The target was a LysR family transcriptional regulator from an unclassified Pseudomonas.

Target sequence: MDRLTSMLTFVKTVELESFIAAAAPLGCTPQAVAKLVRELEAHLGNCLLERTTRSQRLTPAGRAFLPHAKSILEQVQLTEALVDKYRQESIGDEISYQCKR

Starting nanobody, numbered sequentially along the chain: QVKLEESGGGLVQAGRSLRLSCAASEHIDFGYKIGWFRQAPGKERESVAVIYTSADVISYADSVKGRFTISRDNAKKTLYLQMNSLKPEDTAVYYCAALLLGNRGSLSWGQGTQVTVSS

Backbone model:
Amino acid sequence: MDRLTSMLTFVKTVELESFIAAAAPLGCTPQAVAKLVRELEAHLGNCLLERTTRSQRLTPAGRAFLPHAKSILEQVQLTEALVDKYRQESIGDEISYQCKR
Amino acid sequence: QVKLEESGGGLVQAGRSLRLSCAASEHIDFGYKIGWFRQAPGKERESVAVIYTSADVISYADSVKGRFTISRDNAKKTLYLQMNSLKPEDTAVYYCAALLLGNRGSLSWGQGTQVTVSS
């Protein structure tokens, strides 16, 4: 399981208030979204969302976890931005191929 | 996959300004590396300006610093490039591109919009 993908999936699901809405930007099915959130919950040993027949709601653990998940994802982007500063000025399609062995 | 559509290109005199827009098919306020790239005839496509939307970090190519400003309107799902003090060497097809965090490998690209700067 990719932990960063599952955290992003959780954050998108919360912000868009729907597994269906989150599925579109993630390029997957709503069932896959729900599975990724469930896998994250299983790893953490606690539920982050309550799934009623009418809606999804953050649990107390989900409410506590959300800002930290967002902070982790922010730091990932900061490291990506940092590494981009050390690339040559040609950017676009080839930069990711310069790192070999 | 996010779908992107550029607009706002055209012919403009050197020294003038132009604003490009990029409409996105979904919210771009979190999780994206999104920005503007350009390709002049016979040249490689180059990065112009990029936002890392979760980190809220902006990076500009040296050739456009101080003249171009990237911005976004999250409510409208739109990315902008304000291009001031345009030069003939800014002539290119401008592309909007985005990569969602955690997605592997390749940017999603728009179709491009032509900017031509005459002297």

All structures and binding effects here came from computation, not measurement.

The first mutant changed binder Phe30 to Asp and Leu100 to Ile. Phe30, in CDR1, had lain against target Leu8, Val11, Lys70 and Leu73, with a backbone hydrogen bond to Lys12. Leu100, in CDR3, had touched target Leu8 and Leu26. The pair weakened predicted affinity, so the starting design remained the incumbent. No reliable pose emerged. A charge on a largely hydrophobic patch was a plausible cause, but neither replacement was isolated.

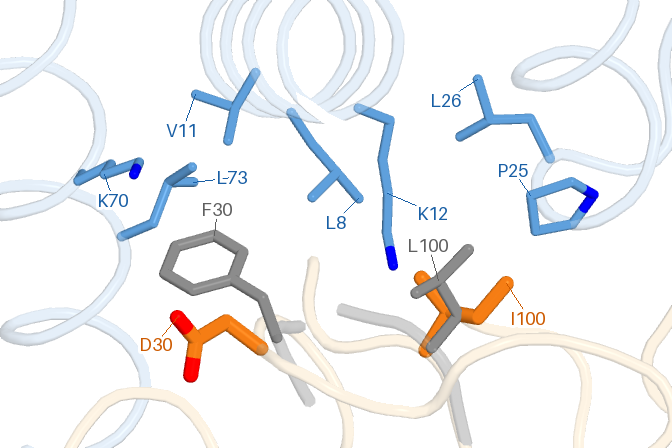
Phe30 to Asp and Leu100 to Ile laid onto the earlier pose, with old side chains gray, new ones orange, and target residues including Leu8 and Leu26 blue. These views use one predicted model apiece and draw its polar contacts as dashes; the text follows the consensus of the predictions, so the two can differ.

Ser54 to Leu altered a CDR2 residue that had rested on target Gln77 and made a backbone hydrogen bond to it. Predicted affinity afterward was greatly improved, and the mutant became the incumbent. Leucine kept the same contacts, while binder Phe30 traded packing on target Val11 and Lys70 for Lys12 and Leu16, and binder Asp29 escaped the like charge of target Glu15. Better seating of CDR1 may have contributed.

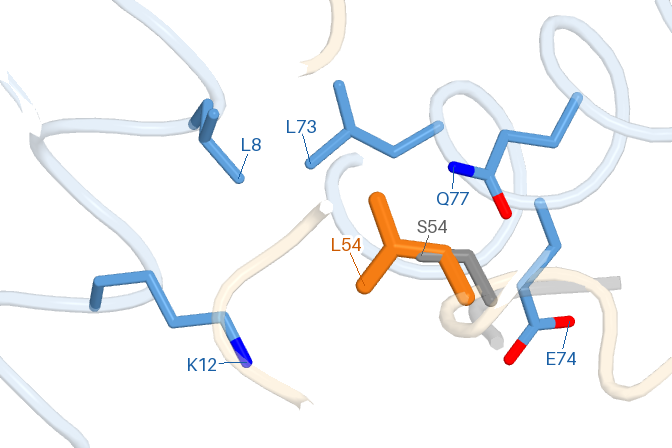
Ser54 to Leu, with target Leu8, Leu73 and Gln77.

Binder Phe30 to His replaced a ring that now lay among target Leu8, Lys12, Leu16, Ala22, Pro25 and Leu26. Judged against the incumbent, it conferred greatly diminished predicted binding and was discarded. The mutant could not be placed with confidence. In this background, the smaller, more polar ring perhaps covered the patch too poorly.

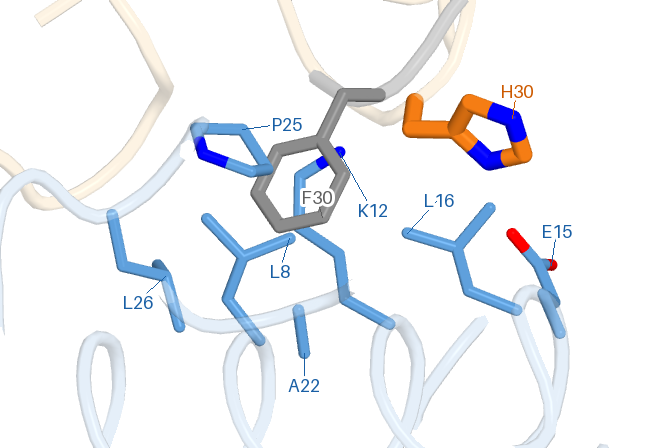
Phe30 to His, with target Leu16, Pro25 and Leu26.

Val57 to Ser changed a CDR2 residue that had only grazed target Leu78 and Ala81. This mutant was one to drop, predicted to bind far worse. It gave no dependable pose, and such light contacts did not explain so large a loss.

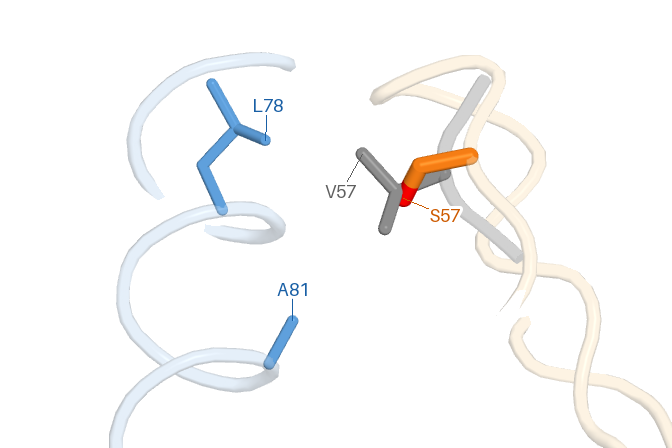
Val57 to Ser, with target Leu78 and Ala81.

Leu99 to Asp and Gly105 to Ser changed two CDR3 residues that had no stable target contact. The pair was flagged as probably tighter than the incumbent in the predictions, and both were carried forward. Neither new residue engaged the target, but the pose shifted, bringing binder Tyr32 against target Leu8 and Gln77. The effect may have come indirectly, through loop shape.

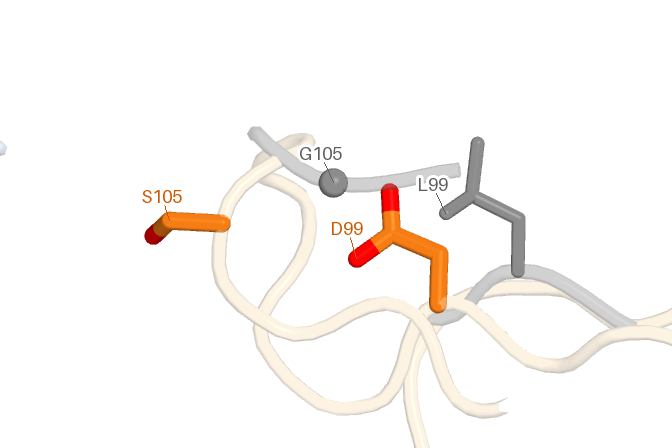
Leu99 to Asp and Gly105 to Ser, with no target residue near enough to draw.

Binder Tyr32 to Phe came with Leu101 to Asn. Tyr32, in CDR1, had touched target Leu8, Gln77 and Glu80, hydrogen bonding to the last two. Leu101, in CDR3, had touched target Thr5 and Leu26, with a backbone bond to Thr5. Together the replacements sharply weakened modelled affinity and were set aside. In a shifted pose, Phe32 lost target Leu8 and the Glu80 hydrogen bond, and Asn101 made only glancing contacts. Either the missing hydroxyl or the lost leucine packing could have been responsible.

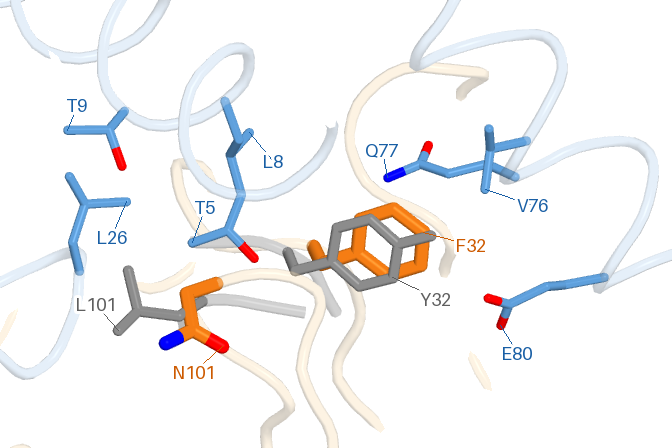
Tyr32 to Phe and Leu101 to Asn, with target Thr5, Leu8 and Glu80.

Binder Phe30 to His returned, alongside Arg104 to Ser in CDR3. Phe30 had covered target Lys12, Leu16, Pro25 and Leu26, while Arg104 had brushed target Arg101. Computed affinity after these replacements was improved, and both entered the incumbent. His30 kept target Leu16 and Pro25, and Ser104 made no lasting contact. Relief of repulsion between the arginines may have helped, or the earlier pose shift may have made histidine acceptable.

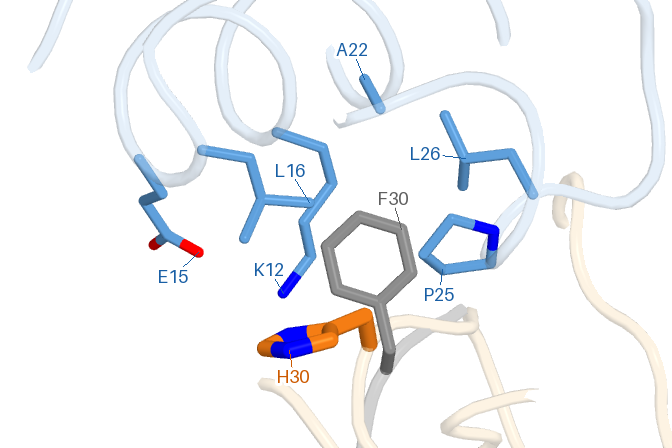
Phe30 to His, with target Lys12, Leu16 and Pro25.

Binder Leu54 to Ser reverted a residue that by now reached target Leu8, Leu73 and Gln77. Against the incumbent, it conferred much poorer predicted binding, and leucine stayed. Serine kept the backbone bond to target Gln77 but lost Leu8, suggesting that leucine's hydrophobic reach mattered.

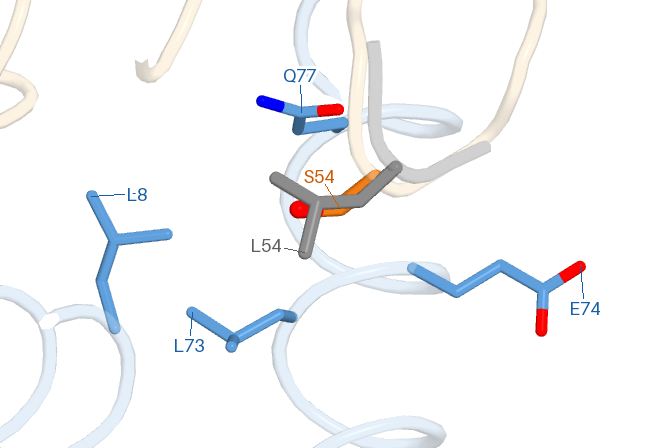
Leu54 to Ser, with target Leu8, Leu73 and Gln77.

Ala55 to Val enlarged a CDR2 residue that had sat against target Glu74 and Leu78, with a backbone bond to Gln77. The mutant brought no predicted gain or loss and was not adopted. Valine added packing on target Gln77 while binder Val57 lost target Leu78, possibly an even trade.

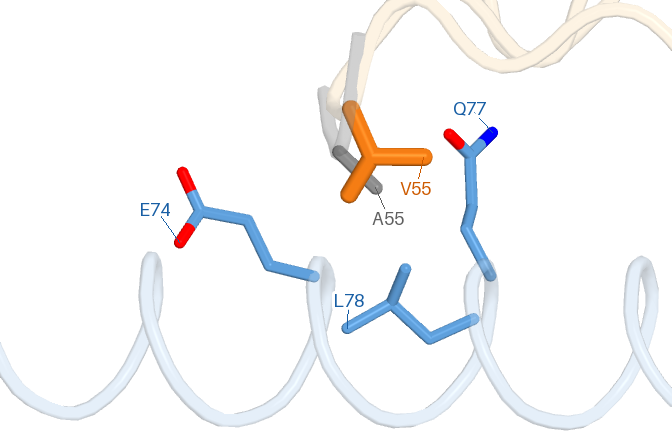
Ala55 to Val, with target Glu74, Gln77 and Leu78.

Binder His30 to Phe was paired with Leu100 to Pro. His30 had touched target Leu16 and Pro25, and Leu100 had touched target Leu26. The predictions flagged this pair as probably indistinguishable from the incumbent, which stood. Phe30 spread over more of the target and Pro100 kept its neighbour, but binder Leu101 lost its backbone bond to target Thr5. The effects may have cancelled, or the larger ring may no longer have mattered.

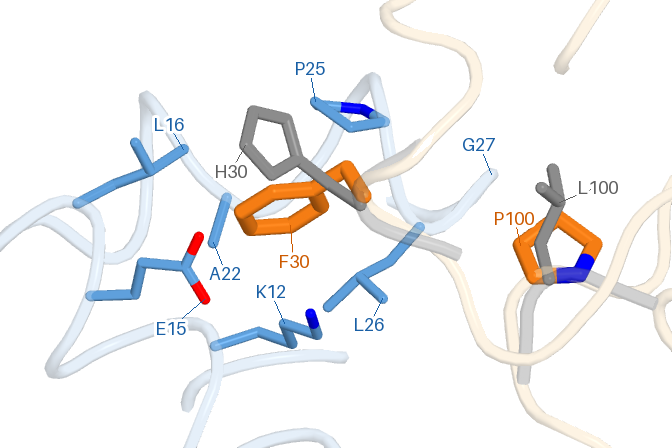
His30 to Phe and Leu100 to Pro, with target Leu16, Pro25 and Leu26.

Binder Tyr32 to Trp came with Gly102 to Asp. Tyr32 had bridged target Leu8, Gln77 and Glu80, and Gly102, in CDR3, had skimmed target Leu8. The pair greatly weakened predicted affinity and was rejected. Trp32 kept tyrosine's contacts and added target Val76, and Asp102 met target Gly27, but binder Leu54 lost target Leu8. Crowding by the larger ring or lost glycine flexibility could have accounted for it.

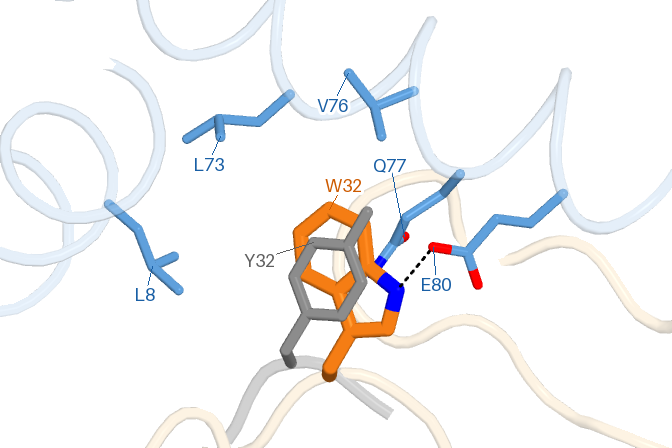
Tyr32 to Trp, with target Leu8, Val76, Gln77 and Glu80.

Binder Ala55 to Asn put an amide where alanine had met target Glu74, Gln77 and Leu78. Expected affinity afterward was much reduced, so alanine remained. Asn55 retained only target Glu74, losing the Leu78 packing and the Gln77 backbone bond. Since valine had been tolerated, polarity or shape seemed a likelier problem than size alone.

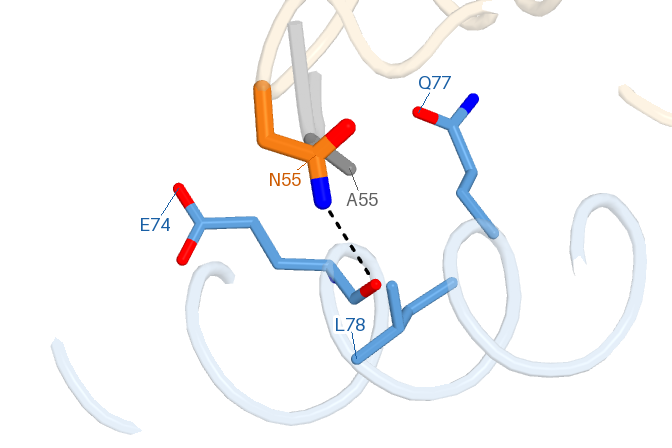
Ala55 to Asn, with target Glu74, Gln77 and Leu78.

Binder Leu100 to Asn changed a residue whose only partner had been target Leu26. Judged against the incumbent, it conferred essentially no change in predicted binding and was not kept. Asparagine still lay on target Leu26, which suggested that this contact did not require a hydrophobic side chain.

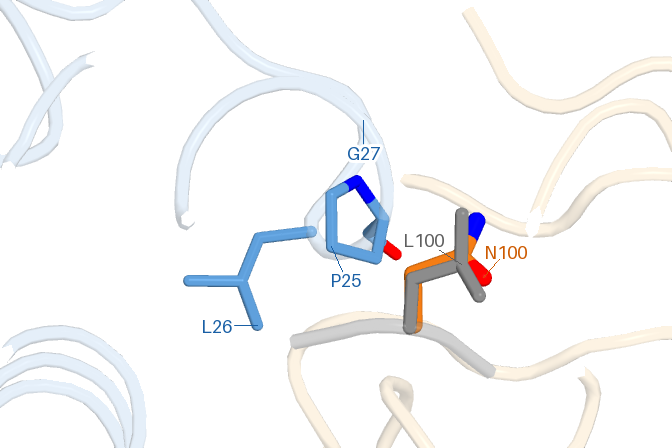
Leu100 to Asn, with target Pro25, Leu26 and Gly27.

Leu54 to Asn and Ser59 to Asn both fell in CDR2. Leu54 had contacted target Leu8, Leu73 and Gln77, and Ser59 had hydrogen bonded to target Asp84. The mutant was a drop, modelled as binding far worse. Asn59 kept that bond and added one to the backbone of target Ala81, while Asn54 lost target Leu8. The echo of the serine reversion pointed to position 54 without clearing Asn59.

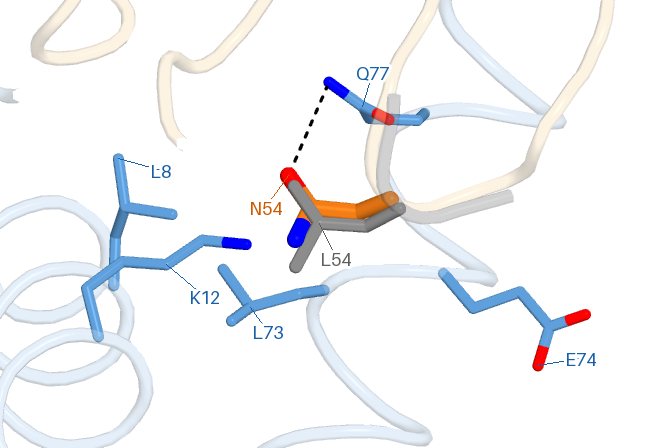
Leu54 to Asn, with target Leu8, Leu73 and Gln77.

Binder Glu26 to Leu, in CDR1, accompanied Leu100 to Ile. The old residues had touched target Ala24 and Leu26, respectively. The predictions flagged the pair as probably far looser than the incumbent, and it was discarded. The new leucine merely brushed target Pro25, Ile100 kept target Leu26, and binder Leu101 stopped packing against target Thr5. Either replacement might have unsettled this side of the interface.

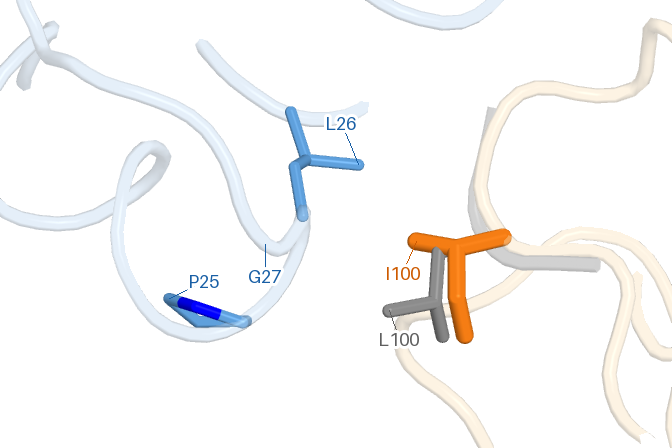
Leu100 to Ile, with target Pro25, Leu26 and Gly27.

Binder Val57 to Phe enlarged a side chain that had rested on target Leu78. It severely weakened computed affinity, and valine stayed. The ring reached target Leu78 and Ala81, but binder Ser59 lost its bond to target Asp84 and binder Tyr52 lost target Glu80. The bulk probably displaced its neighbours.

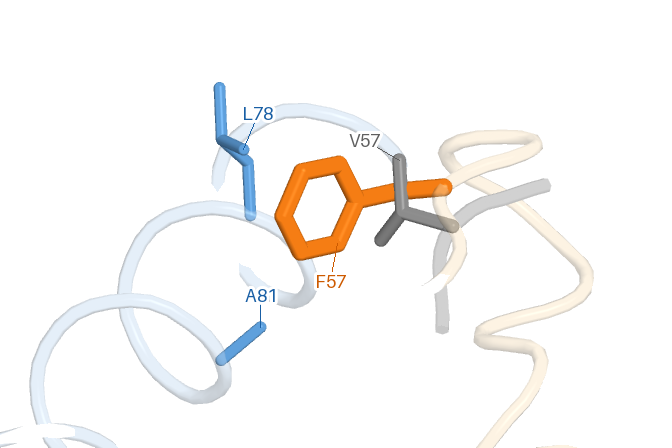
Val57 to Phe, with target Leu78 and Ala81.

Binder Ala55 to Val reappeared with Leu101 to Val. Ala55 had met target Glu74, Gln77 and Leu78, and Leu101 had met target Thr5 and Leu26. Predicted affinity after the pair was greatly reduced, and neither was kept. Val55 behaved as before, while Val101 kept the backbone bond to target Thr5 but no longer packed against it. Because Val55 alone had been neutral, the shorter side chain at 101 was the likely cause.

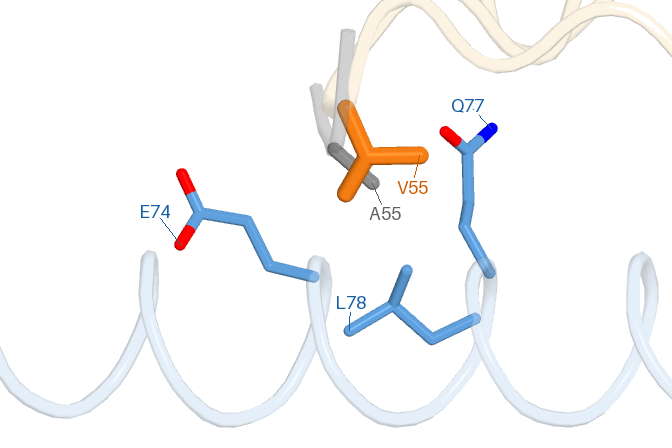
Ala55 to Val, with target Glu74, Gln77 and Leu78.

His27 to Val changed a CDR1 residue that had only glanced off target Pro25. Relative to the incumbent, it conferred no appreciable change in modelled binding and was not adopted. Valine made no persistent target contact, consistent with a peripheral position.

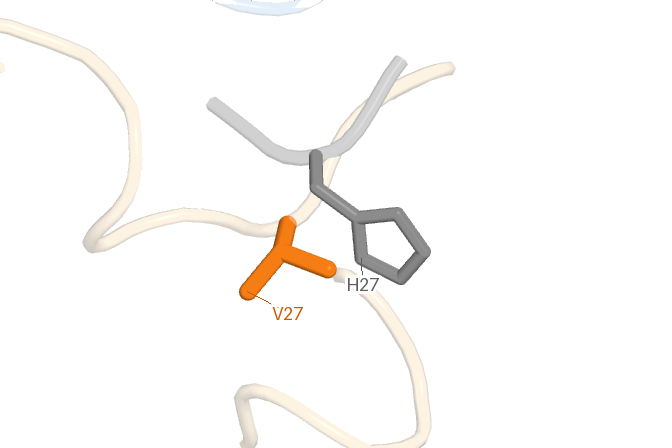
His27 to Val, with no target residue near enough to draw.

The best design overall carried Phe30 to His, Ser54 to Leu, Leu99 to Asp, Arg104 to Ser and Gly105 to Ser. It was predicted to bind far better than the start, with moderate confidence in its modelled interface.

Final sequence: QVKLEESGGGLVQAGRSLRLSCAASEHIDHGYKIGWFRQAPGKERESVAVIYTLADVISYADSVKGRFTISRDNAKKTLYLQMNSLKPEDTAVYYCAADLLGNSSSLSWGQGTQVTVSS

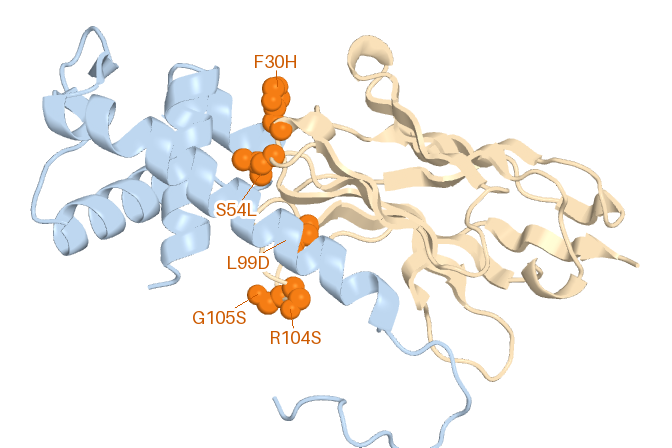
The final complex, with the target pale blue, the binder pale orange, and side chains that differ from the start as orange spheres.

The predictions favored a binder anchored on target Gln77 by backbone hydrogen bonds from binder positions 32 and 53 to 55. Beside these, binder Tyr32 and Lys33 engaged target Glu80, and binder Tyr52 and Ser59 hydrogen bonded to target Asp84. The clearest side-chain preferences in the binder were leucine at 54, reaching target Leu8, a small nonpolar residue at 55 and valine at 57 beside target Leu78, and leucine at 101 against target Thr5 and Leu26. Tyrosine looked safest at 32, though it was only replaced in pairs.

Binder position 30 accepted histidine or phenylalanine once CDR3 had changed, 27 accepted valine, and 100 accepted asparagine. The predictions disfavored polar residues at 54, 55 and 57, an aromatic ring at 57 and a shorter side chain at 101. Added contacts brought no predicted benefit when they came at the expense of the established ones in CDR2.